The target was a DUF3575 domain-containing protein from a Saprospiraceae bacterium.

Target sequence: MNTKHFILFTFLLLFVTPLSSQNMSREIGIRFSGLDDFDFIYKKSADGLKYKRYRIAASSLSLALVEDTRLSFNVSYARGIEKRKSVTDQLKFIYGWEPGINFSLAYANESALGTVGIYLGYVLGFQYDFSDKFYINLETIPTLALSTNYTDEDFGEDVLINAGFNSSSAALTLAYKFSSPARK

Starting minibinder sequence: MLSEKEKDEIIDMIREVTSRAVFYSPDSGYIPYKDLSPEQKKIVDFITDLVLFLLFGDDFDNL

Co-folded model of the target and the binder:
Amino acid sequence: MNTKHFILFTFLLLFVTPLSSQNMSREIGIRFSGLDDFDFIYKKSADGLKYKRYRIAASSLSLALVEDTRLSFNVSYARGIEKRKSVTDQLKFIYGWEPGINFSLAYANESALGTVGIYLGYVLGFQYDFSDKFYINLETIPTLALSTNYTDEDFGEDVLINAGFNSSSAALTLAYKFSSPARK
Amino acid sequence: MLSEKEKDEIIDMIREVTSRAVFYSPDSGYIPYKDLSPEQKKIVDFITDLVLFLLFGDDFDNL
Repeated sequence: MNTKHFILFTFLLLFVTPLSSQNMSREIGIRFSGLDDFDFIYKKSADGLKYKRYRIAASSLSLALVEDTRLSFNVSYARGIEKRKSVTDQLKFIYGWEPGINFSLAYANESALGTVGIYLGYVLGFQYDFSDKFYINLETIPTLALSTNYTDEDFGEDVLINAGFNSSSAALTLAYKFSSPARK
Repeated sequence: MLSEKEKDEIIDMIREVTSRAVFYSPDSGYIPYKDLSPEQKKIVDFITDLVLFLLFGDDFDNL
């Protein structure tokens, strides 16, 4: 290789080197699964085909400190993977899986019931991209769960392990799409 | 990339949902953040920060 070819080759390599940062496709949404129930969802992807999912759900939360002390909450946190397959330009089939954890506590009338559990959800649904910035989807997340319960009568003595399958109703998500760098 | 206003709107939405989820009054139902006592606001602020961390992690600065 002579000197002119080496310089040209080196110069061309400079144009094919990747930039130091890449933009991620990011999505923030609200998922509605029932009356007075909703969850926040965050998704990100480097390729637009495989998304990491982050979801926090809350239902039946209350802290009432009137005549009777009452505390009730049910909170879930899940992380997962979602893949998308184009059906049309605006319609995608979505599928994936989503492990999560669940915590609940109910306290009333000097009696308590707690639940701690893990679950594995399977994501199935369709996404409609009605603009460059927004989509809706309709998805179901059937789950297989393993949980344990206590009561304060049996606190520390009777921890029951429960296993179950829960078929899920379809839920609606409204999401906002944007791009931003992978890191600051 | 989200503007600072858009990031603040996300935080405010999460804070308001957290407030209504954590504090409930039988007489008035769910209690919005503005109506909480200062001590209750500290609890909601802590939970809101935890929710933001669990949902976004380090990504929030890069949204």

Every structure and binding outcome here came from computation, not measurement.

The Leu36Ala swap seemed to do nothing to predicted binding. Binder position 36 sat in a loop, where neither leucine nor the smaller alanine made lasting contact with the target. The starting design remained the parent sequence, the best design so far and the basis for the next mutant.

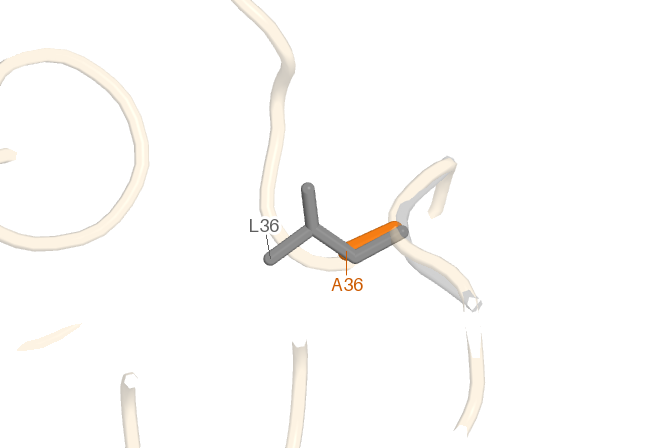
Leu36Ala is shown with the old side chain gray and the new one orange, and no target residue (blue in these close-ups) near enough to draw. These views use one predicted model apiece and draw its polar contacts as dashes; the discussion ignores those that don't recur across predictions.

Under Pro26Tyr, modelled binding was essentially unaffected. The loop proline had no stable partner, whereas tyrosine rested against target Leu65. An added contact from this loop was apparently not enough to matter, and the swap was not kept.

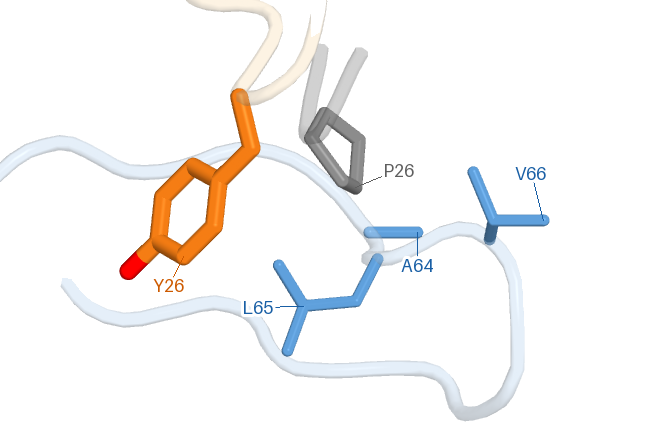
Pro26Tyr is shown with target Ala64, Leu65 and Val66.

Met13Leu+Ala21Trp+Leu54Met, when placed in the parent sequence, favorably shifted predicted binding. In the binder's first helix, Ala21 had touched only target Leu61. Tryptophan spread its large ring system over target Asp37, Phe38, Ala58 and Val75 and hydrogen-bonded to the backbone of target Ser59. In the same helix, Met13 had lain against target Ile30 and Phe40, while leucine only grazed that isoleucine. In the second helix, Met54 preserved leucine's packing against target Ile56 and Tyr77 and its backbone hydrogen bond to the tyrosine, although neighboring binder Leu55 lost target Tyr42 and Tyr54.

Tryptophan's coverage of a largely hydrophobic patch was a plausible source of the gain, but this mutant could not separate the swaps. All three entered the parent sequence.

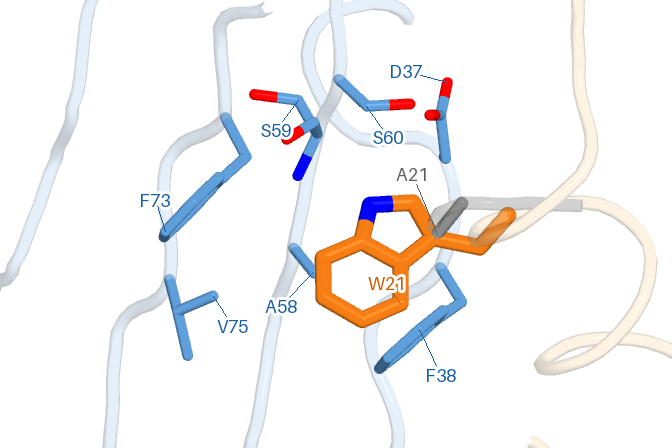
Ala21Trp is shown with target Asp37, Phe38, Ala58, Ser59 and Val75.

The Ile10Trp+Val17Ala+Tyr24Phe change seemed to hurt predicted binding badly. In the first helix, Ile10 had brushed target Ile28 and Val17 had sat against target Phe38 and Phe40, while loop residue Tyr24 had skimmed target Leu63. The mutant could not be placed reliably, so its contacts were unknown. Crowding at position 10 or lost packing at 17 could have been responsible. It was discarded.

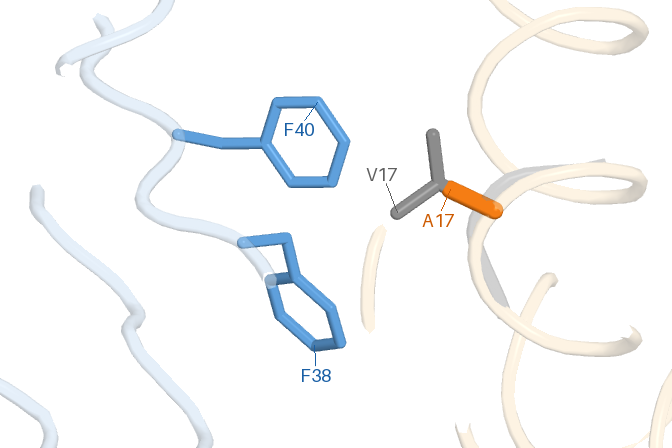
Val17Ala is overlaid on the parent's pose beside target Phe38 and Phe40.

Under Ser25Ala+Phe56Gln+Leu63Ile, computed binding was far worse, and no dependable complex emerged. Loop residue Ser25 had lacked a regular partner, but Phe56 in the second helix had covered target Ile28 and Tyr42, and the binder's terminal Leu63 had met target Tyr42 and Phe178. A polar glutamine may have suited that hydrophobic surface poorly, though it was not tested alone. The parent sequence stood.

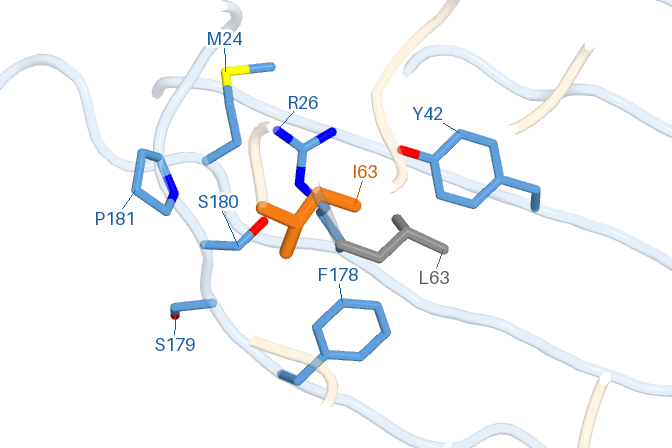
Leu63Ile is overlaid on the parent's pose near target Arg26, Tyr42 and Phe178.

Trp21Glu, placed in the parent sequence, shifted predicted binding sharply for the worse and was rejected. The model found no trustworthy bound arrangement. Glutamate probably could not replace the ring's packing against target Phe38, Ala58 and Val75, and its negative charge may have been repelled by target Asp37.

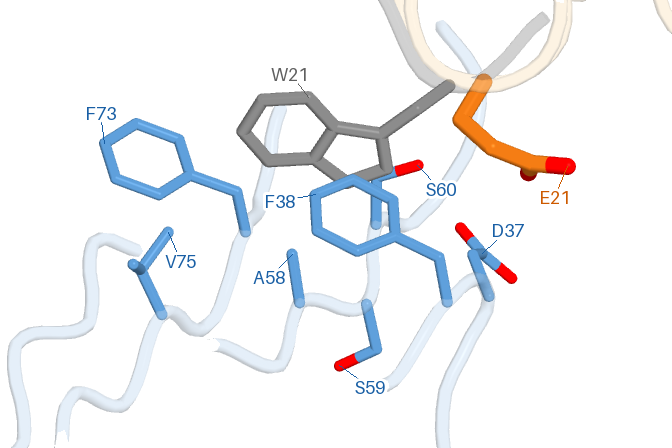
Trp21Glu is overlaid on the parent's pose among target Asp37, Phe38, Ala58 and Val75.

The Thr18Ile swap seemed to help modelled binding. Threonine at this first-helix position had made no persistent contact, whereas isoleucine reached target Phe38. Exchanging a hydroxyl for a larger hydrocarbon group likely extended the nonpolar face formed by binder Val17 and Trp21 around the same ring. Ile18 was carried forward.

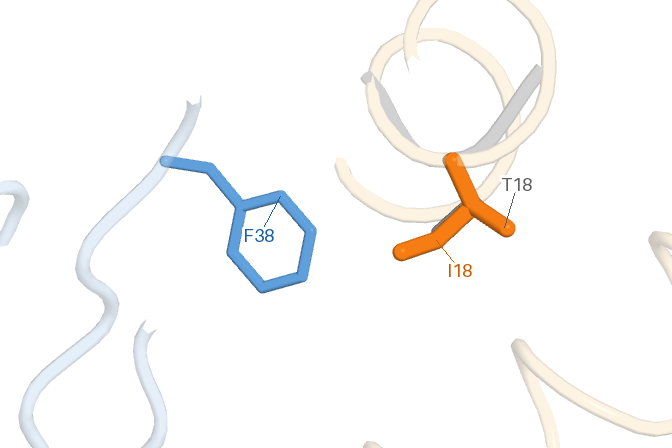
Thr18Ile is shown beside target Phe38.

Under Leu2Met+Phe56Met+Leu63Ile, predicted binding was worse. Met2, in the binder's opening loop, kept target Phe178 and added target Tyr176. Met56 retained phenylalanine's partners, but Ile63 lost target Tyr42. Elsewhere, binder Ile10 and Leu13 gained packing, while Met1 lost some and Trp21 lost both target Val75 and a hydrogen bond it had by then formed to target Asp37. These mixed changes singled out no swap, and none was kept.

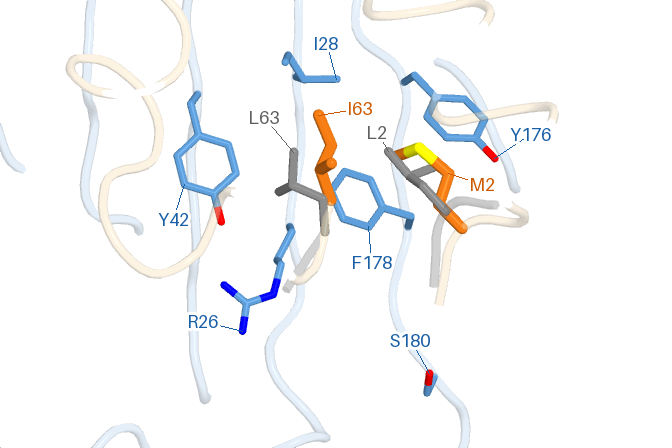
Leu63Ile and Leu2Met are shown with target Tyr42, Tyr176 and Phe178.

Glu6Asp+Val17Leu+Asn62Asp, introduced into the parent sequence, caused a large unfavorable shift in computed binding. Asp6 gave up glutamate's faint contact with target Tyr176. Leu17 kept target Phe40 but traded target Phe38 for Ile30, and binder Trp21 came away from target Asp37. In the third helix, Asp62 kept its backbone hydrogen bond to target Ser180 and formed a salt bridge with target Arg183. The longer leucine may have disturbed the first helix's fit. Whatever the cause, the new charge pair did not rescue the mutant, which was dropped.

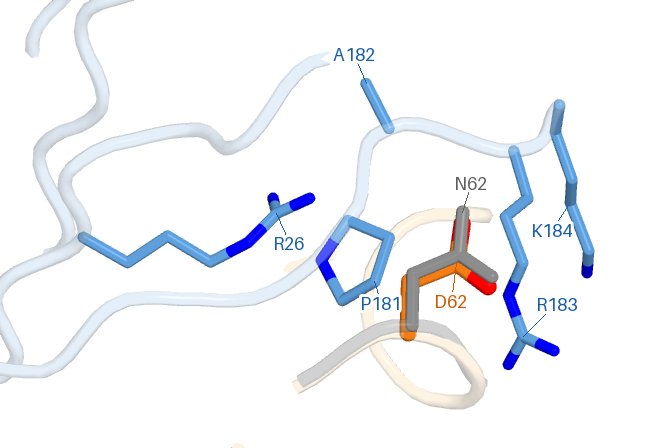
Asn62Asp is shown with target Arg26, Ala182, Arg183 and Lys184.

The Trp21Val swap seemed to hurt predicted binding and was not retained. Valine still touched target Asp37 and Phe38, but it lost the hydrogen bond and fell short of target Ala58 and Val75. Binder Leu55 also lost target Ile56. The setback was milder than with glutamate, suggesting that this site rewarded both nonpolar character and reach.

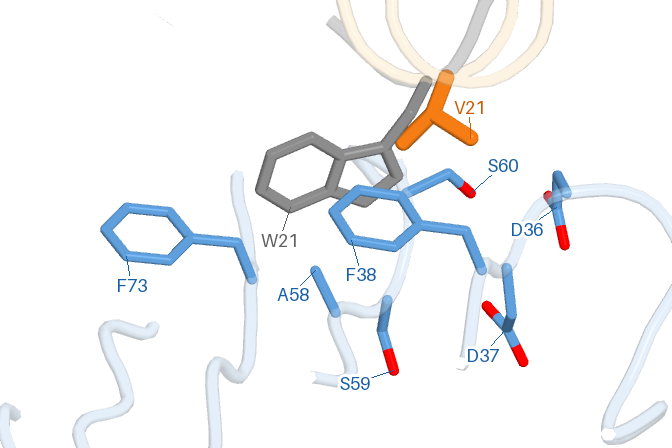
Trp21Val is shown with target Asp37, Phe38 and Ala58.

Under Phe56Leu, modelled binding was about the same, so the parent sequence was unchanged. Leucine held target Tyr42 but released target Ile28, which binder Ile10 picked up. An aromatic ring thus appeared dispensable at position 56. Binder Trp21 also lost its hydrogen bond to target Asp37, so that loss alone was unlikely to explain the earlier setbacks.

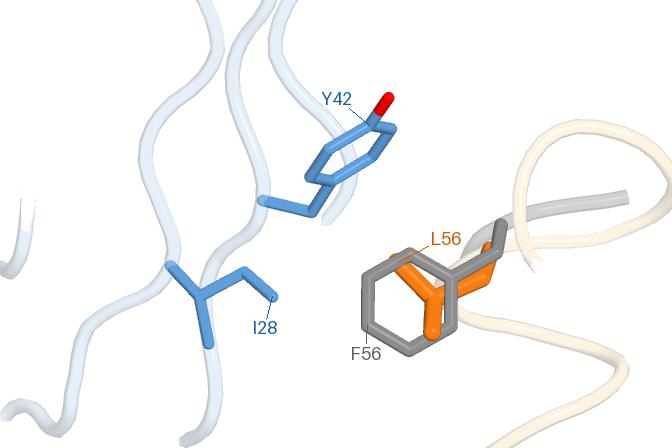
Phe56Leu is shown with target Ile28 and Tyr42.

Ile18Val+Phe23Tyr+Phe56Val, when placed in the parent sequence, shifted predicted binding very unfavorably. Val18 met target Phe40 instead of Phe38, Val56 kept only target Tyr42, and loop residue Tyr23 brushed target Leu65 where phenylalanine had lacked a stable contact. Binder Trp21 also lost target Asp37 and Phe38. Shrinking two hydrophobic side chains together may have loosened the interface, but their shares were unresolved. The mutant was set aside.

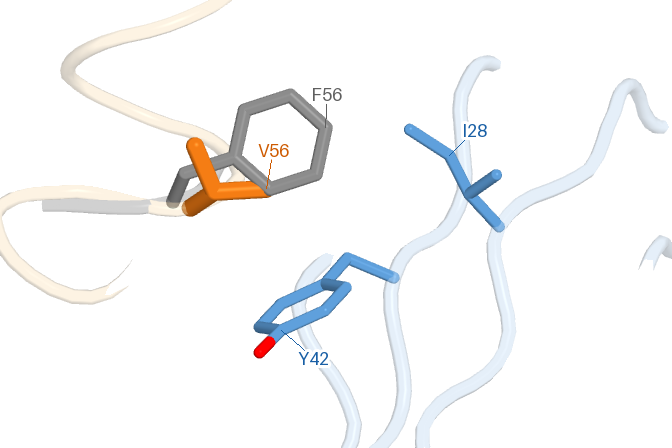
Phe56Val is shown with target Ile28 and Tyr42.

The Met54Phe swap seemed to make no real difference to computed binding. Phenylalanine maintained the packing and backbone hydrogen bond with target Tyr77 but lost target Ile56. Binder Ile10 and Leu13 gained contacts, while Trp21 and Leu55 shed some. Leucine, methionine and phenylalanine had all engaged the tyrosine, which may explain the tolerance here. Met54 stayed.

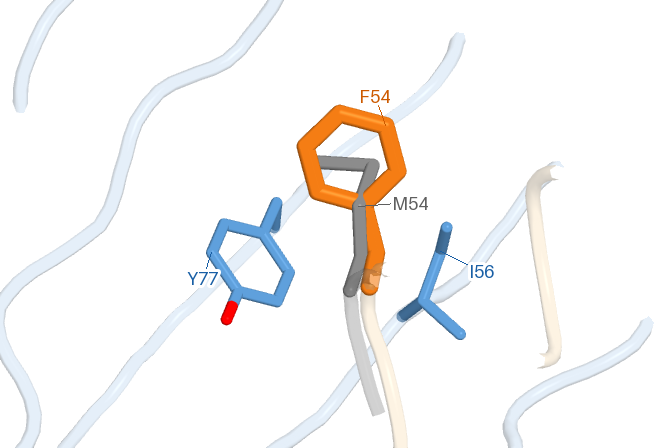
Met54Phe is shown with target Ile56 and Tyr77.

Under Leu55Val, predicted binding was far worse. From the second helix, leucine had nestled against the target's strands at Phe40, Ile41 and Ile56. Valine kept the last of these and touched target Tyr42, but lost the other two. Its shorter side chain probably filled the site poorly, and branching close to the backbone also tends to suit helices less well. Leu55 was retained.

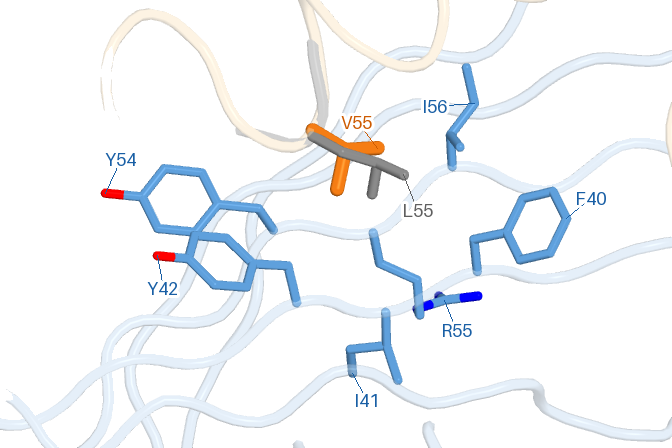
Leu55Val is shown with target Phe40, Ile41, Tyr42 and Ile56.

Trp21Ala+Phe46Ala+Leu55Phe, put into the parent sequence, moved modelled binding steeply downward and was discarded. No credible placement was available to reveal new contacts. The swaps removed the ring lying over target Phe38, Ala58 and Val75 and enlarged the side chain facing target Phe40 and Ile56. Binder Phe46, in the second helix, had made no lasting target contact but might have supported the fold. Any of the three could have contributed.

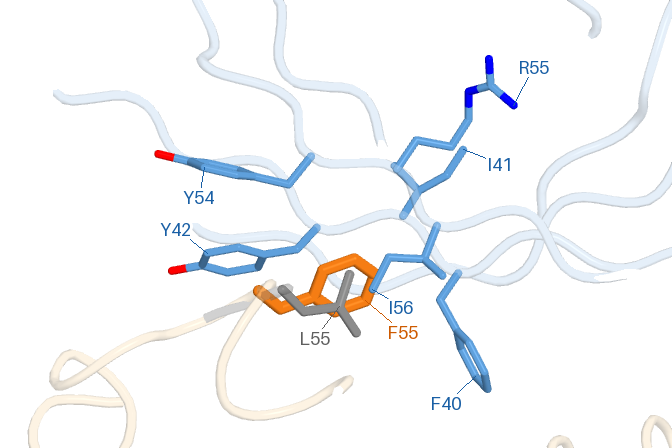
Leu55Phe is shown with target Phe40, Ile41, Tyr42 and Ile56.

The Leu55Phe swap alone seemed to hurt predicted binding severely, again leaving the bound arrangement uncertain. The rigid ring was presumably too bulky for leucine's place against target Phe40, Ile41 and Ile56. With both a smaller and a larger hydrophobic residue faring badly, shape appeared decisive here, and leucine stayed.

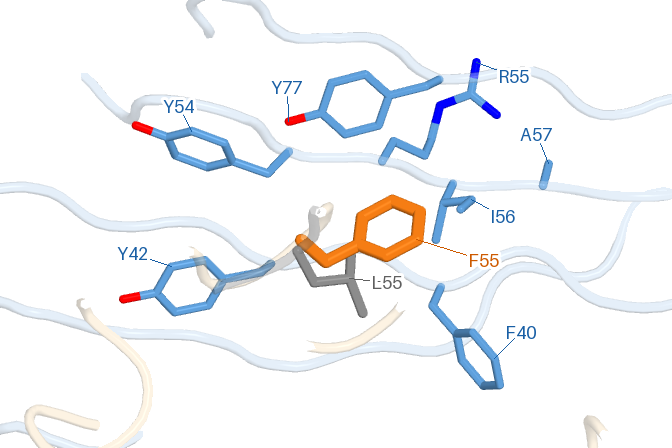
Leu55Phe is overlaid on the parent's pose near target Phe40, Tyr42, Tyr54 and Ile56.

Under Ile10Leu, computed binding was better. Isoleucine had only grazed target Ile28, whereas leucine settled against it. The two residues are the same size, so the gain likely came from leucine's branch lying farther from the backbone, perhaps aided by its greater preference for helices. Leu10 joined the parent sequence.

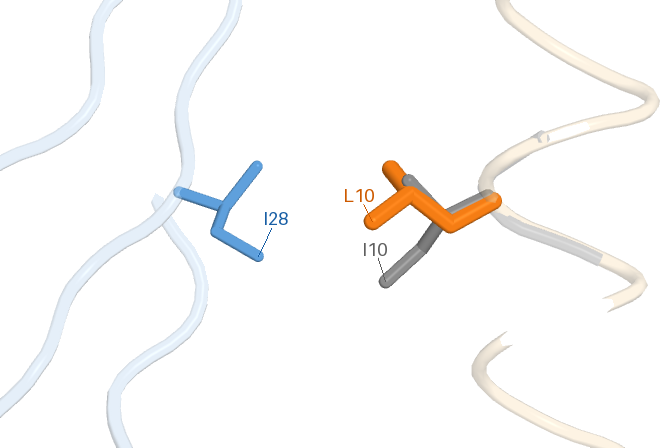
Ile10Leu is shown beside target Ile28.

Trp21Ala+Leu55Phe+Asp61Glu, when placed in the parent sequence, shifted predicted binding strongly for the worse and gave no reliable complex. Binder Trp21 and Leu55 had both made broad hydrophobic contacts, while Asp61 in the third helix had hydrogen-bonded through its backbone to target Lys184. Leu55Phe had already been damaging alone and might have sufficed, so nothing could be concluded about Asp61Glu. The mutant was not kept.

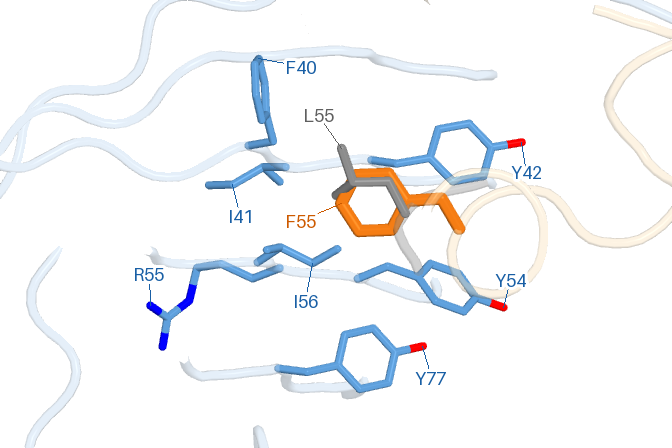
Leu55Phe is shown with target Phe40, Ile41, Arg55 and Ile56.

The best design overall carried Ile10Leu+Met13Leu+Thr18Ile+Ala21Trp+Leu54Met. Its predicted binding was far better than that of the starting design, and its interface was modelled with confidence.

Final sequence: MLSEKEKDELIDLIREVISRWVFYSPDSGYIPYKDLSPEQKKIVDFITDLVLFMLFGDDFDNL

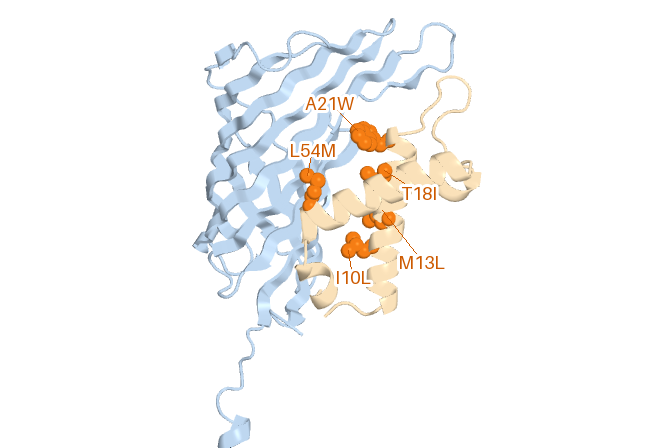
The whole final complex is shown with the target pale blue, the binder pale orange and the side chains that differ from the start as orange spheres.

Taken together, the predictions favored a binder that laid closely fitted hydrophobic side chains across the target's strands. On the first helix, this meant leucine at 10 against target Ile28, Ile14, Val17 and Ile18 over the target's Phe38 and Phe40 patch, and a broad tryptophan at 21 spanning target Asp37, Phe38, Ala58, Leu61 and Val75. On the second helix, leucine was strongly preferred at 55, against target Phe40, Ile41, Arg55 and Ile56. Its neighbors were more forgiving: methionine or phenylalanine served at 54 beside target Tyr77, and phenylalanine or leucine at 56 beside target Tyr42.

The favored model also retained salt bridges from binder Asp59 to target Arg26 and Lys44, packing of binder Leu2 and Leu63 against target Phe178, and hydrogen bonds from binder Met1, Asp61 and Asn62 to the target's C-terminal stretch, though none of these was tested in isolation. The predictions disfavored glutamate or valine at 21 and valine or phenylalanine at 55. With less certainty, because the swaps came in combinations, they also argued against tryptophan at 10, resizing Val17, shortening Ile18, a polar or small residue at 56, and isoleucine at 63.